# Fitting a Helical Minibinder to a Chemotaxis Protein

The target is a methyl-accepting chemotaxis protein from Nitrosomonas aestuarii, possibly a single domain of it.

Target sequence: MPLFWKCETVMKRCVKRPAKLLQAIKIYLNAQKIKRPHLRKHLKVIVPSINNVTEIMSDITAISRQQCLGIKLINQAVTQMDGELQRNVTVVEKTVASAKFVEDQAHEVTSAISIFKVEKTAHNLNTAIAQPAPSKKKNSASIFVILDQQNWEDKKIVNSG

Starting binder, 63 residues: SDEIDEEIIALIELLDKFAKDFYKENGGNISLDELEKFIETVGKILDLIEALIEINKKLEAKS

Predicted starting complex, target first:
């Protein structure tokens, strides 16, 4: 905000004030040419010099206008990136919270399975080791259930051949 | 007076050289600080020229 206003103020001074003064100086020097004829030789050099300074000021003004517009665009992009970073932080926080919730649920399931396995192991040790019965799961909505039960059935069959 | 007019011409030549050197050195990438210093320096040179012009006008009016 302040940089754009400052840049615009500087551009206004580049165009308005120097151009007015340079024109006034040309008018003065042309009047002196009549009064002081020896200045005619100098005026052949000086009027082109004034015109050159005028052109340089115009060029600098055009360059400065492009830089002011670029500064404005950069500030807008920075503001947009800051907003996107804030939204990204929010998404990351929600993702971490969701991951924590899933982790907690998985821990509860693992704990329940561990308790059940302890009971089954004590029972199996009493009755000699027996293989758990394989089970099929057609629905792939629960990854845990699919991995635990479906994949081991095929291993048993393959070994009999 | 001729002395004052010669000084005005010298200041215009200084301004031309300064503006050319600044434009050549900065090549179209001018920081805001450099631009402000350039504008201020140009303004000071133009102020001196204007002051010399006014002095000459006053001297001519009295003669």
């Amino acid at each position: 905000m302040p940089l754009f206003w400052k840049c615009e103020t500087v551009m206004k001074r580049c165009v308005k004030r120097p151009a007015k003064l340079l024109q006034a100086i040309k008018i003065y020097l042309n009047a002196q040419k009549i009064k002081r004829p020896h200045l005619r030789k100098h005026l052949k050099v000086i009027v082109p010099s004034i015109n050159n300074v005028t052109e340089i000021m115009s060029d600098i003004t055009a360059i400065s206008r492009q830089q002011c517009l670029g500064i404005k665009l950069i500030n807008q992009a920075v503001t947009q990136m800051d907003g996107e970073l804030q939204r990204n932080v929010t998404v990351v926080e929600k993702t971490v919270a969701s991951a924590k919730f899933v982790e907690d649920q998985a821990h509860e399931v693992t704990s329940a399975i561990s308790i059940f396995k302890v009971e089954k192991t004590a029972h199996n040790l009493n009755t000699a080791i027996a293989q758990p019965a394989p089970s099929k799961k057609k629905n792939s909505a629960s990854i845990f259930v699919i991995l635990d039960q479906q994949n081991w059935e095929d291993k048993k069959i393959v070994n009999s051949g | 007076s001729d002395e004052i007019d010669e000084e005005i011409i010298a200041l215009i030549e200084l301004l031309d050289k300064f503006a050319k050197d600044f434009y050549k050195e900065n090549g179209g990438n001018i920081s805001l600080d450099e631009l402000e210093k350039f504008i201020e320096t140009v303004g000071k040179i133009l102020d001196l020229i204007e002051a010399l012009i006014e002095i000459n006008k006053k001297l001519e009016a009295k003669s």

The site is an elongated, mostly helical surface. Target L21, L22, I25, I46, I50, V53, I56, M57 and I60 form a nonpolar stretch that both binder helices cover. Target R36 lies near the binder's termini, and target Q67 near its connecting loop.

Every structure and binding effect described here is computed rather than measured. Each trial mutates the parent, meaning the best binder so far, and is compared with it.

## Trial 1: A19L

A19L is predicted to be severely deleterious. In the parent, this helix 1 alanine rests against target I56. The variant yields no reliable bound structure, which suggests that leucine needs more room than the helices leave here.

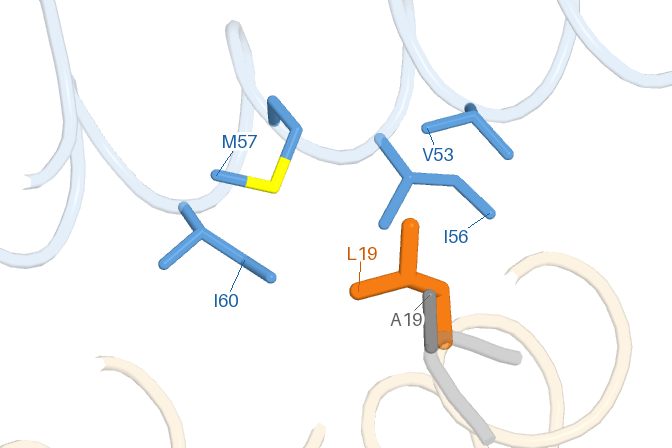
A19L beside target V53, I56, M57 and I60, with the old side chain gray, the new one orange and target residues blue. Each close-up shows one of several predicted models, with close polar atoms joined by dashes; the text follows the consensus of the predictions, so the two can differ.

## Trial 2: L15K

The calculation strongly disfavors L15K. The parent's leucine, on helix 1, lies against target V53, whereas the variant cannot be placed with confidence. A likely reason is the cost of burying a charge among nonpolar side chains.

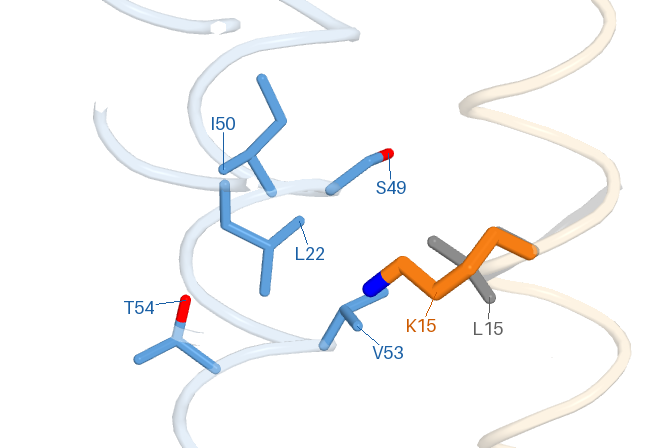
L15K laid onto the parent's pose, near target L22, I50 and V53.

## Trial 3: G43M

G43M is predicted to strengthen binding. Glycine at this helix 2 position only grazes target R17, while methionine reaches target R17, P18 and L21. The flexible side chain probably fills vacant space, and methionine also suits a helix better than glycine. Although binder E60 loses its hydrogen bond to target Q32, this variant becomes the parent.

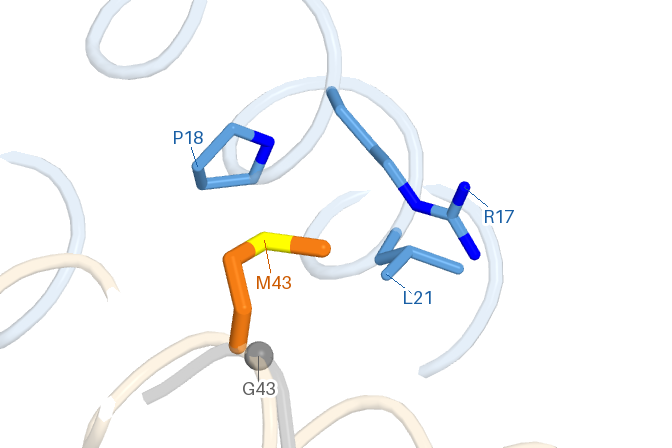
G43M with target R17, P18 and L21.

## Trial 4: E6D and N56D

Together, E6D and N56D are predicted to be neutral. On helix 1, D6 hydrogen-bonds to target H38, where glutamate had no stable partner. On helix 2, position 56 trades a hydrogen bond to target Y28 for a salt bridge with target R36. The new polar contacts may merely repay the cost of shedding water. The parent is unchanged.

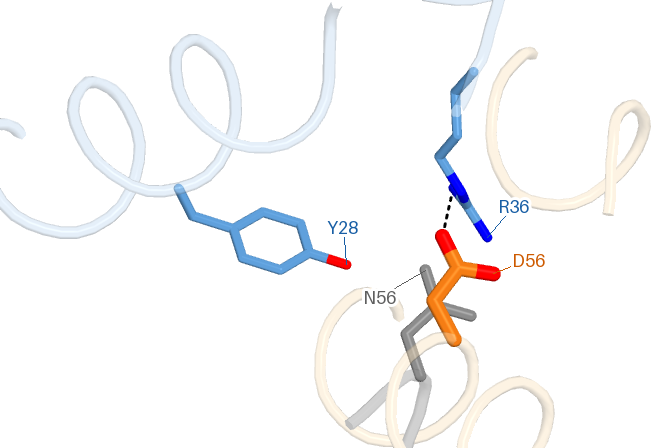
N56D with target Y28 and R36.

## Trial 5: I39S

I39S ranks level with the parent. Isoleucine on helix 2 touches target C14 and M57. Serine gives up the latter but stays against target C14 and hydrogen-bonds to its backbone. Elsewhere, binder E36 pairs with target R13, while the salt bridges from binder D47 to target R17 and binder E60 to target K35 disappear. Gains and losses apparently balance, and the mutation is not kept.

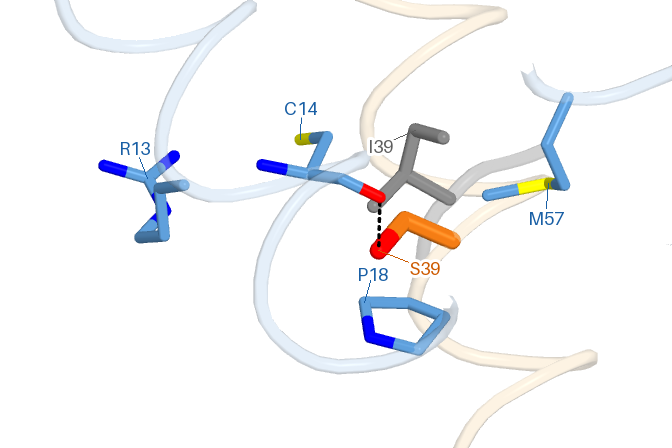
I39S among target R13, C14, P18 and M57.

## Trial 6: K57M

K57M is predicted to be tolerated, without benefit. The lysine, late in helix 2, lies against target Y28, which methionine hardly reaches. That contact seems to contribute little, and lysine stays.

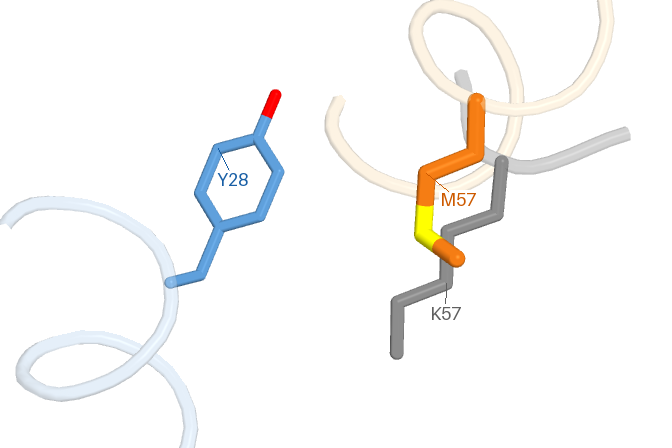
K57M beside target Y28.

## Trial 7: A19F and N56L

The combination of A19F and N56L ranks far worse. In the parent, A19 touches target I56 and binder N56 hydrogen-bonds to target Y28; the variant has no dependable pose. Given trial 1, crowding at position 19 is the natural suspect, although the two mutations are not separated.

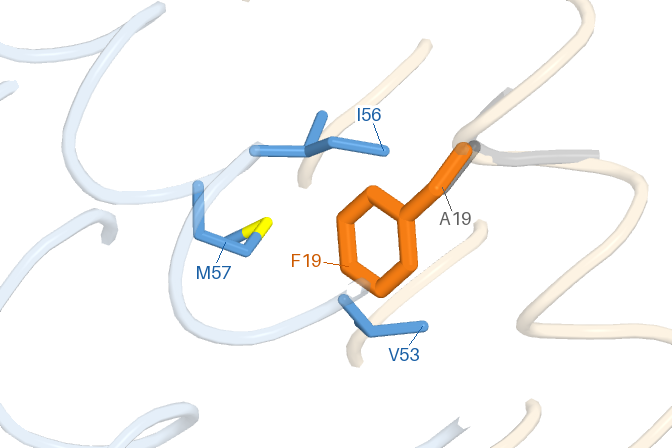
A19F laid onto the parent's pose, near target V53, I56 and M57.

## Trial 8: D5L and D47N

D5L with D47N is predicted to leave binding essentially unchanged. Early in helix 1, leucine exchanges the salt bridge with target R36 for packing against target Q32, R36, L39 and L43. On helix 2, asparagine gives up the bridge to target R17. Added nonpolar contact may offset the lost charge pairs. Neither mutation is retained.

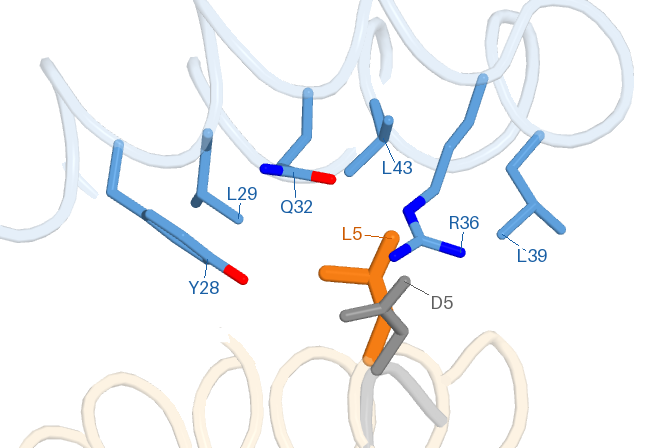
D5L among target Q32, R36, L39 and L43.

## Trial 9: S1D and D5E

S1D and D5E are jointly predicted to weaken binding. The binder's first residue only brushes target R36 in either form. The longer E5 keeps the bridge to that arginine, hydrogen-bonds to target Y28 and adds packing against target Y28 and Q32. These contacts do not explain the decline, and the parent stands.

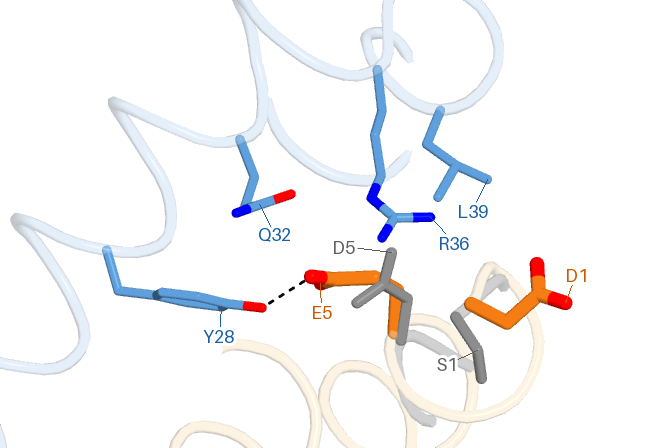
S1D and D5E near target Y28, Q32, R36 and L39.

## Trial 10: I39S and E50L

Pairing I39S with E50L is predicted to be beneficial. S39 again hydrogen-bonds to the backbone of target C14. Further along helix 2, a glutamate that scarcely meets target L21 becomes a leucine seated against target L21 and I25. Because I39S alone was neutral in this parent, the gain points to E50L, which plausibly extends the hydrophobic interface. Both mutations pass into the new parent.

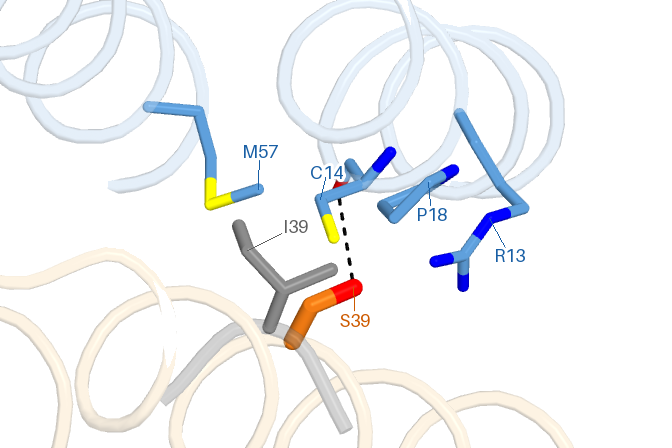
I39S with target R13, C14, P18 and M57.

## Trial 11: M43T and I53V

The calculation is indifferent to M43T with I53V. Both helix 2 side chains shrink: T43 keeps target R17 but releases target P18 and L21, and binder V53 keeps target Y28 but releases target I25. Binder D47 regains its bridge to target R17. Binder L50, which covers target L21 and I25, may cushion the losses. The parent remains.

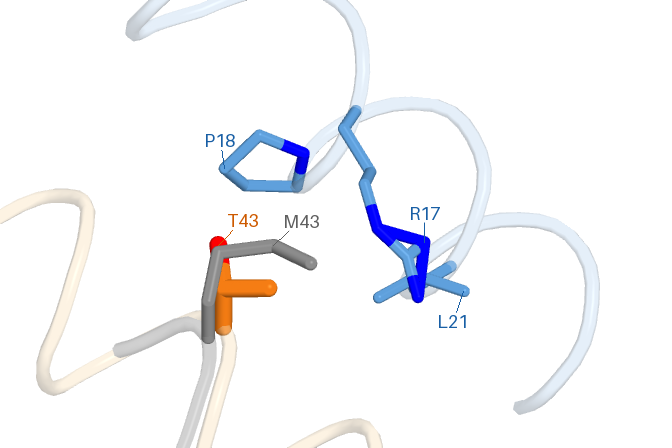
M43T beside target R17, P18 and L21.

## Trial 12: E6D, E7K, D16Q and L32K

The set E6D, E7K, D16Q and L32K is favored by the calculation. On helix 1, D6 adds a hydrogen bond to target H38, while position 7 still has no lasting target contact. Q16 preserves the hydrogen bonds to target S49 and N52 and also touches target V53. On helix 2, K32 retains target V10 but loses target C7.

Elsewhere, binder I8, L15 and Y23 gain contact with target L29, L22 and I63, respectively, though some other packing is lost. An uncharged amide may suit the border of the nonpolar stretch better than aspartate, but no mutation can be credited alone. All four carry forward.

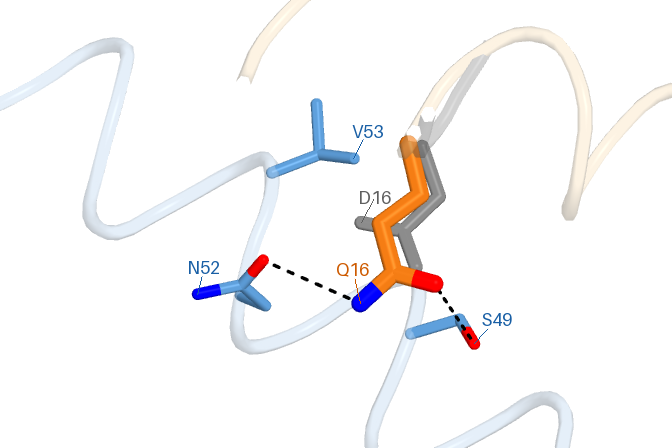
D16Q with target S49, N52 and V53.

## Trial 13: I30G, F38L, L46V and L50M

Combining I30G, F38L, L46V and L50M is predicted to be highly damaging. In the loop, G30 loses both the packing against target I60 and the backbone hydrogen bond to target Q67. On helix 2, binder positions 38, 46 and 50 lose target M57, P18 and L21, respectively, and the binder shifts. Thinning the hydrophobic face in several places probably loosens the fit. The set is discarded.

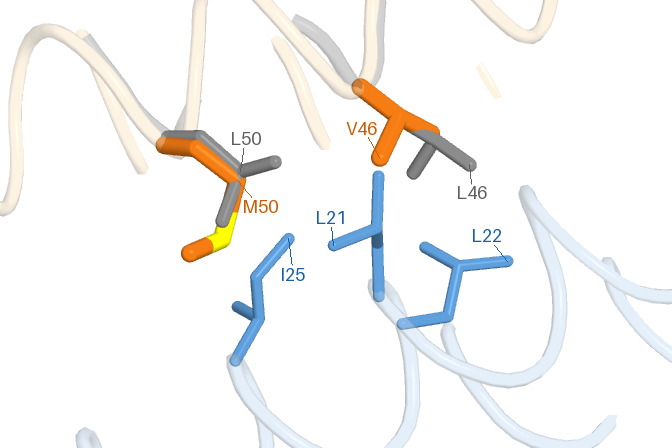
L46V and L50M near target L21, L22 and I25, with the parent laid onto the new pose.

## Trial 14: D5I, L15I, I30V and L50K

With D5I, L15I, I30V and L50K, the binder ranks much worse. I5 replaces the salt bridge to target R36 with packing, and I15 loses target L22. V30 still touches target I60, but its backbone bonds to target S64 instead of Q67. K50 loses target I25 and barely reaches target L21. The pose moves, perhaps partly because lysine suits that nonpolar patch poorly, though blame cannot be apportioned. The parent is retained.

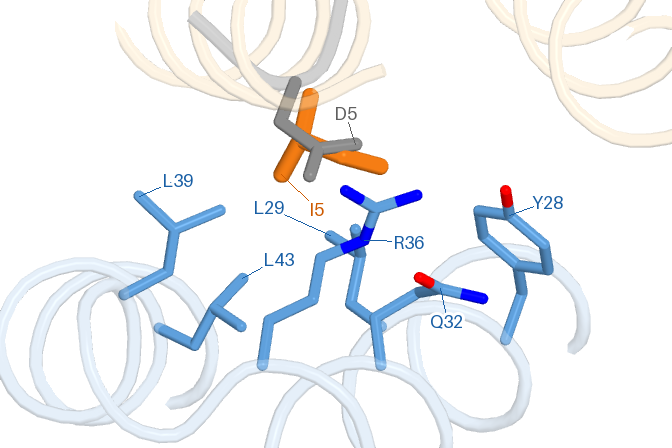
D5I near target Y28, Q32, R36 and L39, with the parent laid onto the new pose.

## Trial 15: G28K

G28K is predicted to have no appreciable effect. The loop glycine only skims target Q67, and lysine does little more near target I63 and Q67. The side chain presumably remains mostly in solvent. Glycine stays.

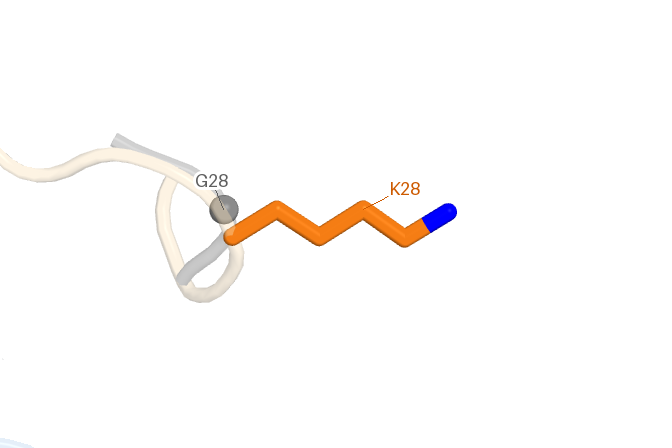
G28K, with no target residue close enough to be drawn.

## Trial 16: S39A

S39A is predicted to be deleterious. Alanine still touches target C14 but lacks the hydroxyl that bonds to its backbone. Binder I8 and L15 also lose target L29 and L22. Since isoleucine and serine ranked alike earlier, the position seems to need either nonpolar bulk or a hydrogen bond, and alanine supplies neither. Serine is kept.

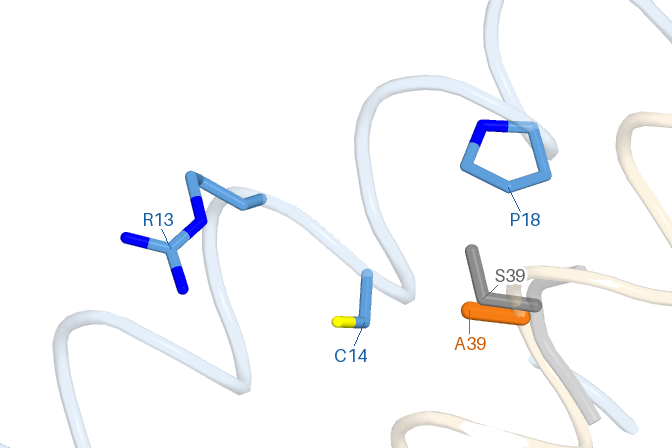
S39A beside target R13, C14 and P18.

## Trial 17: K20Q and N56D

K20Q with N56D ranks about the same as the parent. On helix 1, Q20 maintains contact with target I56 and adds a hydrogen bond to target N52. Binder D56 forms a salt bridge with target R36, which asparagine hardly touches in this parent. Water may compete effectively with both interactions. Neither mutation is adopted.

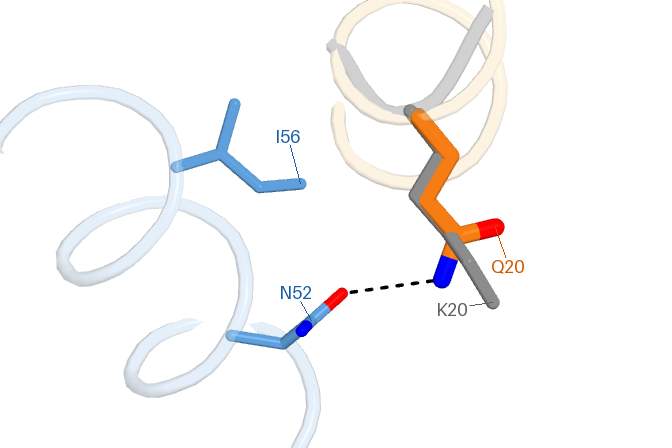
K20Q with target N52 and I56.

## Trial 18: N56D

Alone, N56D is predicted to be neutral. The salt bridge with target R36 forms again, but binder D5 and E60 already pair with that arginine, so another carboxylate may have little to add. The parent is unchanged.

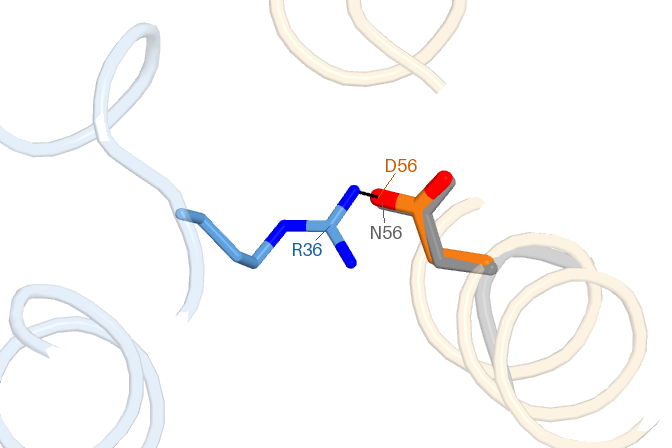
N56D beside target R36.

## What the target wants

The best design comes from trial 12 and carries E6D, E7K, D16Q, L32K, I39S, G43M and E50L. It ranks far better than the start, with a confidently predicted interface.

Final binder: SDEIDDKIIALIELLQKFAKDFYKENGGNISKDELEKFSETVMKILDLILALIEINKKLEAKS

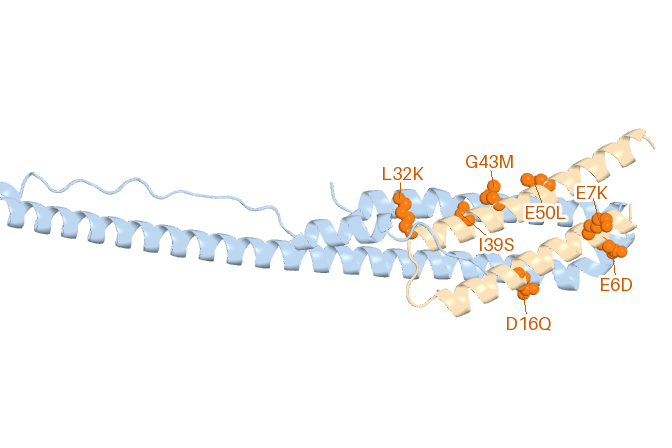
The final complex, with the target pale blue, the binder pale orange and side chains that differ from the start as orange spheres.

The predictions favor a continuous hydrophobic face. Binder M43, L46 and L50 cover the patch formed by target P18, L21, L22 and I25, although threonine can serve at 43 once L50 is present. Binder L15 meets target L22 and V53, while binder I30 and F38 rest against target I60. Alanine suits position 19, close against target V53 and I56.

Polar groups fit along the borders: binder S39 at the backbone of target C14, binder Q16 at target S49 and N52, and binder D5 and E60 at target R36. Further salt bridges or hydrogen bonds at the margins bring no dependable predicted gain.

The calculations argue against bulk at binder position 19, lysine at 15 and alanine at 39. Less directly, they also warn against lysine at 50 and against shrinking several hydrophobic side chains at once.